# Designing a minibinder for a Sinomicrobium oceani tetratricopeptide repeat protein

The target is a tetratricopeptide repeat-containing protein from Sinomicrobium oceani.

Target sequence: MSEVCLNHIEEYWKSRTVASNTLFNEEKYTEALAGYKEALYRAEVLNNHFETCKSSEIPFIQIYMISCNNMAFTYLEMKQQKKAEAILRRSMYYLLHQLRKKAMKDCKIMLQKELQRASVSYLHHIDKANRDTQLVTLLESMRATEGKTN

Starting binder: MSESLKELVDILVERAREDIENGFKVSEYDKIQEQPKNGLIISKALQKDPKSRVKWALEQLRSFAKKYGLDEEIIEEIEDLLKKLE

Here is the predicted structure of the unmutated complex.
Amino acid sequence: MSEVCLNHIEEYWKSRTVASNTLFNEEKYTEALAGYKEALYRAEVLNNHFETCKSSEIPFIQIYMISCNNMAFTYLEMKQQKKAEAILRRSMYYLLHQLRKKAMKDCKIMLQKELQRASVSYLHHIDKANRDTQLVTLLESMRATEGKTN
Amino acid sequence: MSESLKELVDILVERAREDIENGFKVSEYDKIQEQPKNGLIISKALQKDPKSRVKWALEQLRSFAKKYGLDEEIIEEIEDLLKKLE
């Protein structure tokens, strides 16, 4: 995908996010959530083309994390705790997965900062009775995906 | 499993150590992430100041490391870092 196409996708992501923030602030959470889902889809497209995003200085990591966080906090306002937890786990999985890639070596400090923030959000918002188990389950799913060398 | 847990704890402890050593200076990256126009909604857990955030995170990591039996060396480092935040 061309640099011009990726710049248009980033601009759409910004526009959709800002519009959804307005809806969120108006407490129109269902509409805000729909917009944040569209933004997350664009964040995923940018991440599929991360090498071109790097050369174009498109902040694909931050874009992905903002999109996940906006969805998670919208779910929390809607009292949909389990869906918020799932998105927060998804964002932690993304960061840990990226940290293990050699192609992301130049992003290590940024990824670690995002992981610190994501871990604080996860530990604060996840039901304490279940959070350790869910975190362990996440880490096991990552090991199973990457540990095919058994 | 304990390898993946250790990796997570090591990363977060390393990040906390760096923050403590640099005096909680706000980087250009941190400024970008906290800009309201980017739509990030800051939870109360990410809270008022970086020192309190890092202290809270280290307390959770200490509890987690003890519960899952991680090496005493990492638990001791966490406790040393918490002492520096007193």

All structures and binding outcomes here are computed predictions, not measurements.

## Trial 1: Pro36Phe

Binder Pro36, in helix 2, only grazes target Asn21. What Pro36Phe is predicted to do to binding is strengthen it. The new ring packs against target Trp13, Pro59 and Ile66. Covering this nonpolar patch probably outweighs the contacts that binder Gln33 loses. The variant becomes the parent sequence, on which subsequent mutations are made.

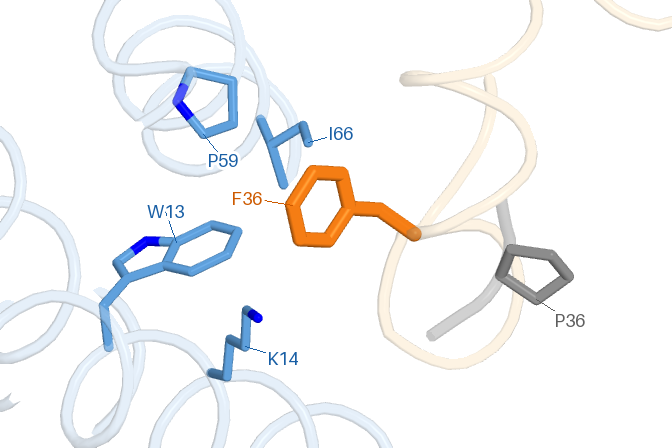
Pro36Phe in an overlay, with the old side chain gray, the new one orange, and target Trp13, Lys14, Pro59 and Ile66 blue. Here and below, any dashes link polar atoms that lie close in one sampled model; only those that persist from model to model count as bonds in the text.

## Trial 2: Ser43Val

Binder Ser43, in a loop, rests against target Phe73. The predicted effect of Ser43Val on affinity is strongly detrimental. No reliable bound structure emerges, and the mutation is dropped. The loop may need serine's small size or its hydroxyl.

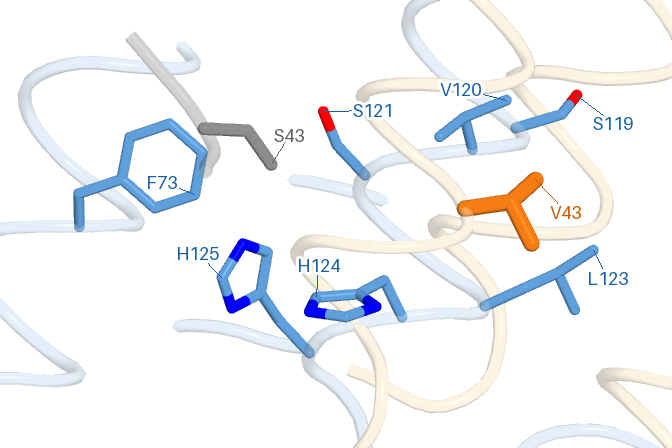
Ser43Val in an overlay with target Phe73, Val120 and His124.

## Trial 3: Ile11Ala

Binder Ile11, in helix 1, packs against target Gln112 and Leu115. If you make Ile11Ala, predicted binding falls sharply. The model cannot place this variant with confidence, so isoleucine stays. Alanine is probably too short to fill the same space.

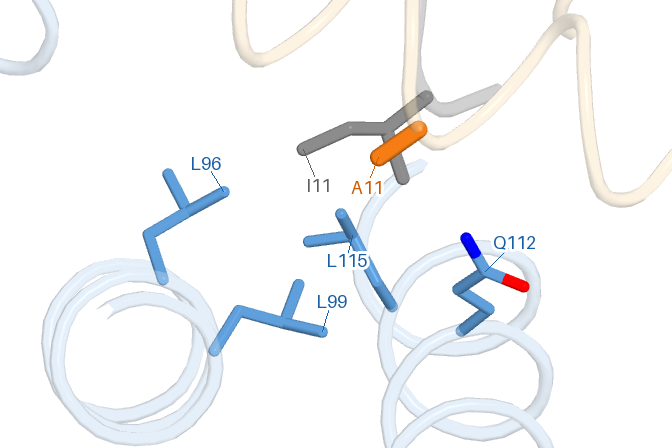
Ile11Ala near target Leu99, Gln112 and Leu115.

## Trial 4: Ile11Met

Methionine now replaces the same isoleucine, beside target Gln112 and Leu115. The Ile11Met variant is predicted to bind far worse. Again the bound position is uncertain, and the parent sequence stands. Since neither a short nor a long, flexible nonpolar side chain substitutes, isoleucine's branched shape seems to matter.

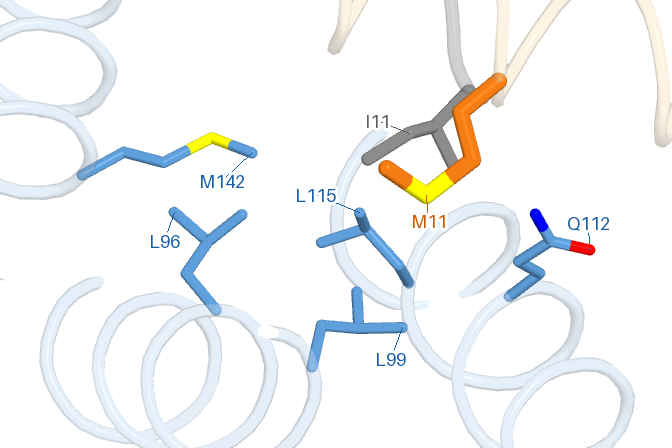
Ile11Met near target Leu99, Gln112, Leu115 and Met142.

## Trial 5: Leu12Phe

Binder Leu12, in helix 1, lies against target Leu115, Gln116 and Ser119. Leu12Phe leaves predicted binding essentially as it is. The ring keeps the last two contacts but loses the first, while gains and losses elsewhere appear to cancel. The site seems to tolerate a larger hydrophobic group without rewarding it, and leucine is retained.

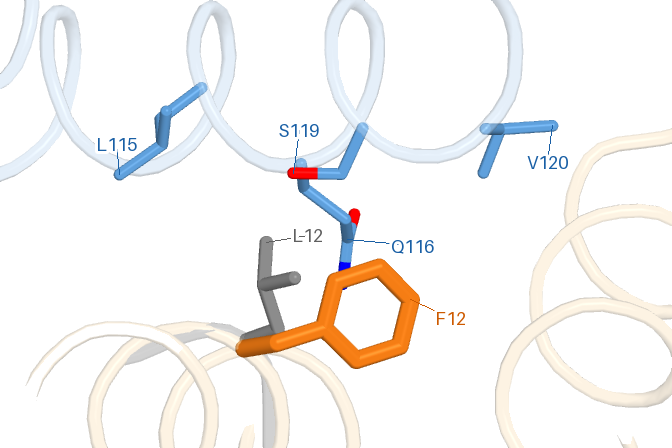
Leu12Phe beside target Leu115, Gln116, Ser119 and Val120.

## Trial 6: Gly39Tyr

In the parent sequence, loop residue Gly39 makes a backbone hydrogen bond to target Asn21. The expected effect of Gly39Tyr on affinity is severely detrimental. The variant has no convincing docked arrangement and is discarded. Glycine permits backbone angles that other residues resist, and this loop may depend on them.

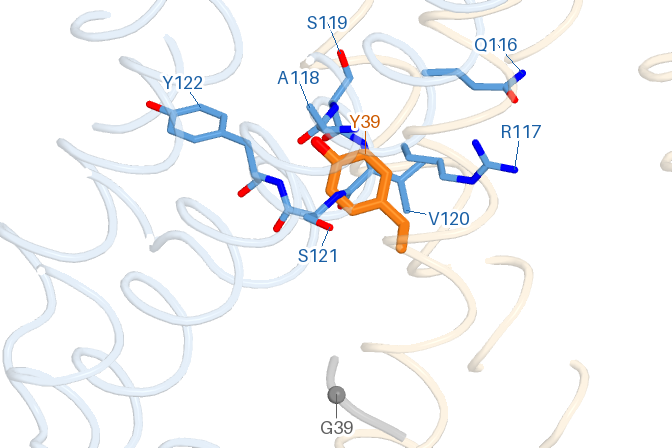
Gly39Tyr in an overlay with target residues Gln116 through Tyr122.

## Trial 7: Leu12Glu

This mutation replaces the binder leucine that touches target Leu115, Gln116 and Ser119. If you make Leu12Glu, modelled binding drops steeply. No dependable complex results, and leucine stays. Given that phenylalanine is tolerated, the likely problem is the cost of burying a charge at a nonpolar contact.

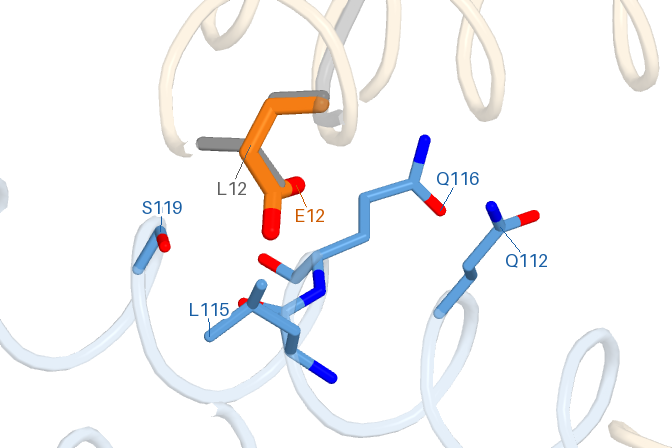
Leu12Glu in an overlay with target Gln112, Leu115, Gln116 and Ser119.

## Trial 8: Lys44Asn

Binder Lys44, in helix 3, has no persistent contact with the target. The Lys44Asn variant is predicted to bind about as well as the parent sequence. Asparagine makes no lasting contact either, which probably explains the indifference despite small shifts elsewhere. The mutation is not kept.

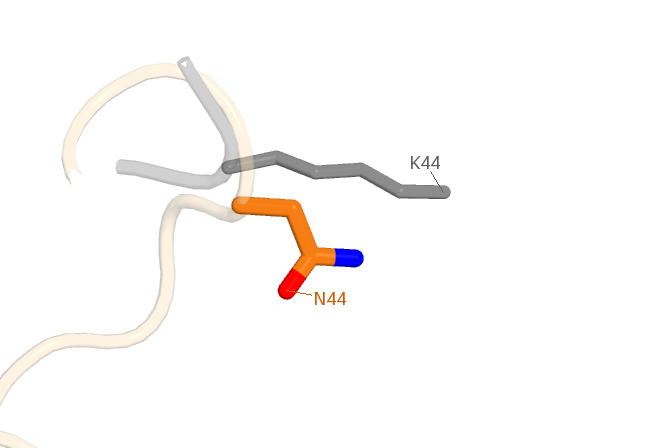
Lys44Asn in an overlay, with no target residue close enough to draw.

## Trial 9: Ser43Leu

Leucine replaces the binder's loop serine next to target Phe73. What Ser43Leu does to predicted binding is weaken it greatly. As with valine, the model finds no trustworthy complex, and serine remains. Both substitutes add nonpolar bulk and remove a hydroxyl, so either change could be responsible.

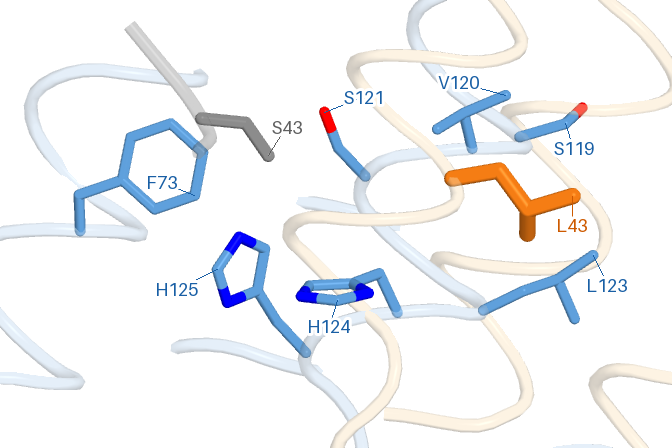
Ser43Leu in an overlay with target Phe73, Val120 and His124.

## Trial 10: Gly39Gln

Glutamine replaces the binder glycine whose backbone bonds to target Asn21. The computed effect of Gly39Gln on affinity is highly detrimental. Its placement is unresolved, so glycine is kept. An aromatic and a flexible polar side chain fare alike, suggesting that the loop needs glycine's backbone freedom or has little room.

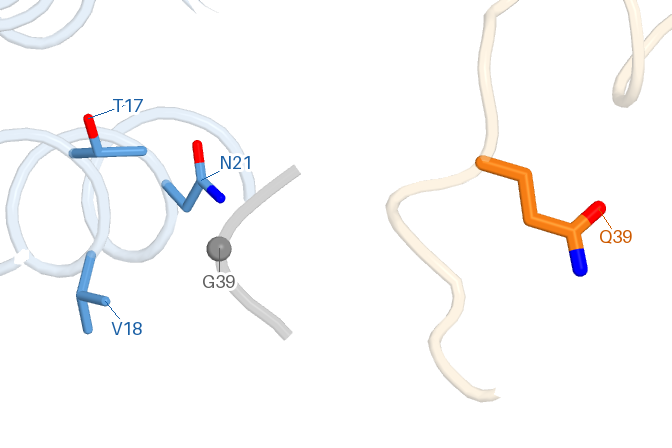
Gly39Gln in an overlay with target Thr17, Val18 and Asn21.

## Trial 11: Glu3Tyr

Binder Glu3, early in helix 1, forms a salt bridge with target Arg143. If you make Glu3Tyr, predicted binding stays about level. Tyrosine merely brushes the arginine, so the lost bridge probably contributes little, as is common for exposed charge pairs. The parent sequence is unchanged.

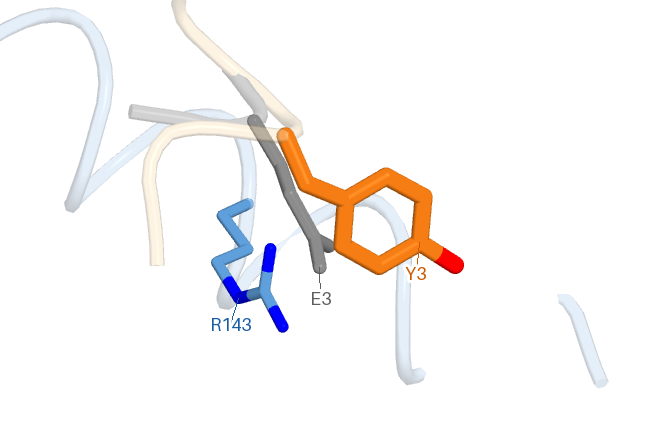
Glu3Tyr beside target Arg143.

## Trial 12: Arg15His

Binder Arg15, in helix 1, lies along target Gln112, Lys113 and Gln116. The Arg15His variant is expected to bind much worse. It yields no credible bound model and is set aside. Histidine probably lacks the reach and flexibility to cover these polar side chains.

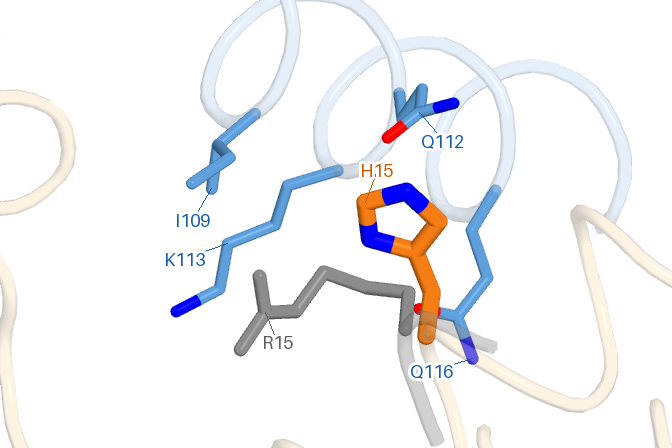
Arg15His near target Ile109, Gln112, Lys113 and Gln116.

## Trial 13: Ser4Ala

Binder Ser4, in helix 1, packs against target Leu139. Ser4Ala is predicted to strengthen binding. Alanine touches the same leucine, so the contacts alone do not explain the gain. A methyl group may suit that nonpolar neighbor better, and alanine also favors helix formation. Ala4 joins Phe36 in the parent sequence.

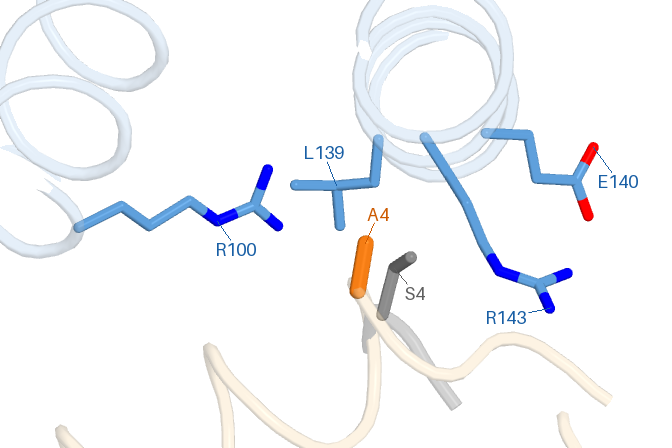
Ser4Ala near target Arg100, Leu139, Glu140 and Arg143.

## Trial 14: Asn38Pro

Loop residue Asn38 makes no consistent target contact in this parent sequence. The predicted effect of Asn38Pro on affinity is detrimental. Proline nevertheless packs against target Asn21, Phe24 and Asn70, while binder Leu40 loses target Ile66. The contacts give no clear explanation, though proline may constrain the loop. Asparagine stays.

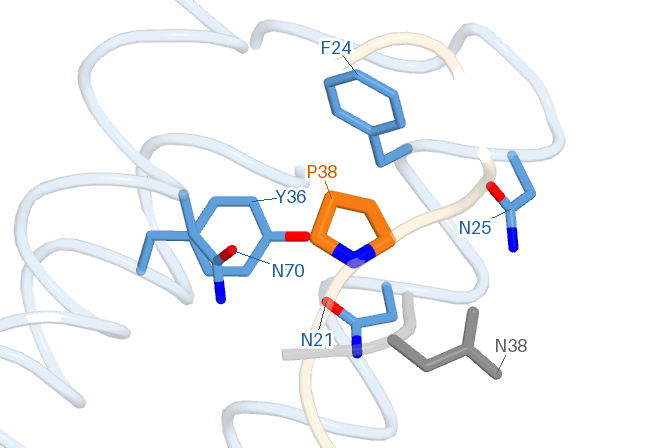
Asn38Pro in an overlay with target Asn21, Phe24, Tyr36 and Asn70.

## Trial 15: Lys37Tyr

Binder Lys37, in the same loop, packs against target Ile66 and forms a salt bridge with target Glu114, although the like-charged Arg117 is nearby. If you make Lys37Tyr, predicted binding goes down. Tyrosine instead hydrogen-bonds to target Asn69 and packs against it and Phe73. These contacts apparently cannot repay the lost salt bridge and the packing lost by binder Leu40 and Leu46. Lysine is retained.

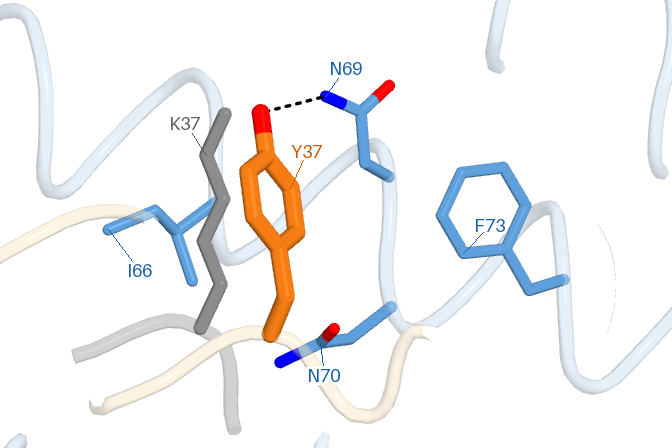
Lys37Tyr in an overlay with target Ile66, Asn69, Asn70 and Phe73.

## Trial 16: Leu8Tyr

Binder Leu8, in helix 1, packs against target Leu115 and Leu135. The Leu8Tyr variant is predicted to bind better. Tyrosine keeps both contacts, reaches target Met92 and Leu139, and hydrogen-bonds to target Ser119, which binder Leu12 no longer touches. The ring probably fills the hydrophobic pocket more completely while its hydroxyl finds a polar partner. Tyr8 enters the parent sequence.

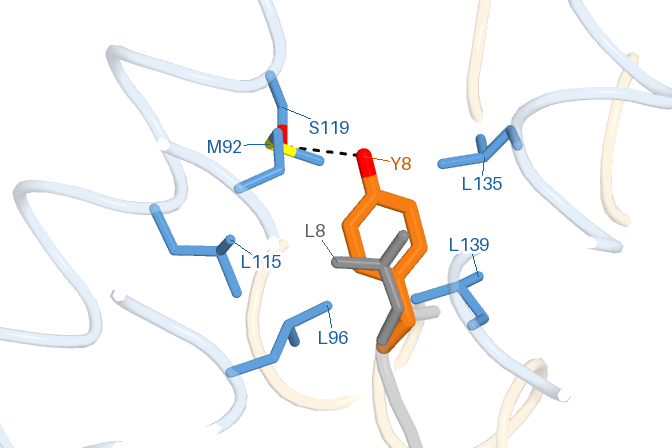
Leu8Tyr among target Met92, Leu115, Ser119, Leu135 and Leu139.

## Trial 17: Asn38Pro with Tyr8 present

In the updated parent sequence, binder Asn38 packs against target Phe24 and Asn70 and hydrogen-bonds to target Tyr36 and Asn70. This time Asn38Pro leaves predicted binding roughly unchanged. Proline gives up those bonds and packs against target Asn21 and Phe24. Possibly in compensation, binder Gly39 gains a backbone hydrogen bond to target Asn25, and binder Ile42 meets target Phe73. The mutation is not kept, but its two trials suggest that an effect can depend on the surrounding sequence.

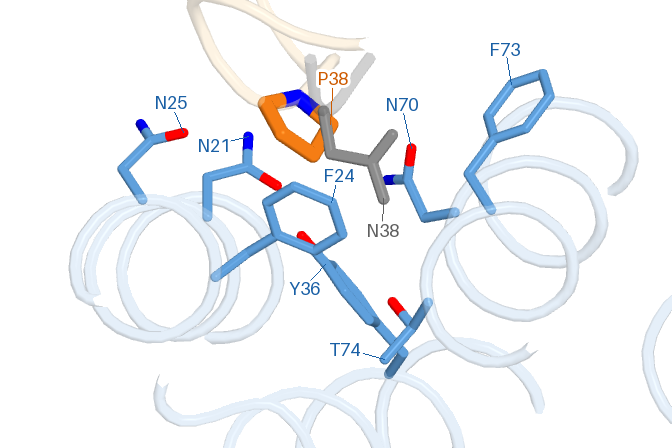
Asn38Pro near target Asn21, Phe24, Asn25, Tyr36 and Asn70.

## The resulting design

The best design combines Ser4Ala, Leu8Tyr and Pro36Phe. It is predicted to bind far better than the starting binder, with a confidently modelled interface.

Final binder: MSEALKEYVDILVERAREDIENGFKVSEYDKIQEQFKNGLIISKALQKDPKSRVKWALEQLRSFAKKYGLDEEIIEEIEDLLKKLE

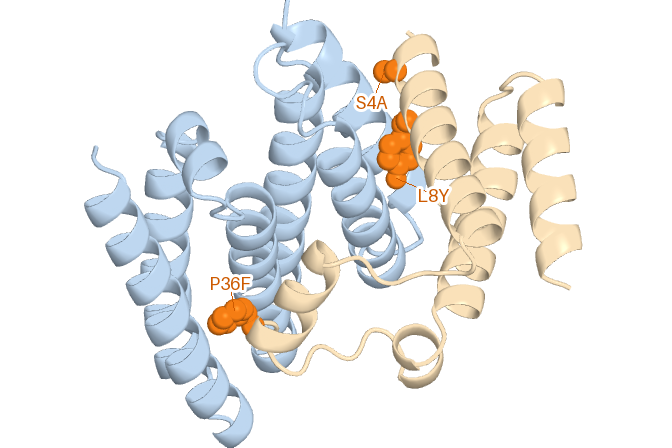
The whole final complex, with the target pale blue, the binder pale orange and the mutated side chains as orange spheres.

## What this target wants from a binder

Along binder helix 1, the predictions favor closely fitted nonpolar side chains: alanine at position 4 against target Leu139, tyrosine at 8 between target Met92, Leu115, Leu135 and Leu139, isoleucine at 11, and leucine or phenylalanine at 12. Arginine's length appears useful at 15, beside target Gln112 and Gln116.

A second anchor is an aromatic ring at binder position 36, which in the final model covers target Trp13, Lys14, Thr17, Val18 and Ile66. The following loop does best keeping Lys37, Asn38, Gly39 and Ser43. Binder Trp56 and Phe64 in helix 4 add packing against target Val120, Leu123, Leu135 and Val136, though neither is tested by mutation. Binder positions 3 and 44 each tolerate the one substitution tried.

The predictions argue against a negative charge at binder position 12, reshaping Ile11, shortening Arg15, or adding bulk at 39 and 43. Extra loop contacts alone bring no predicted benefit; the gains come where a side chain better matches a nonpolar patch on the target.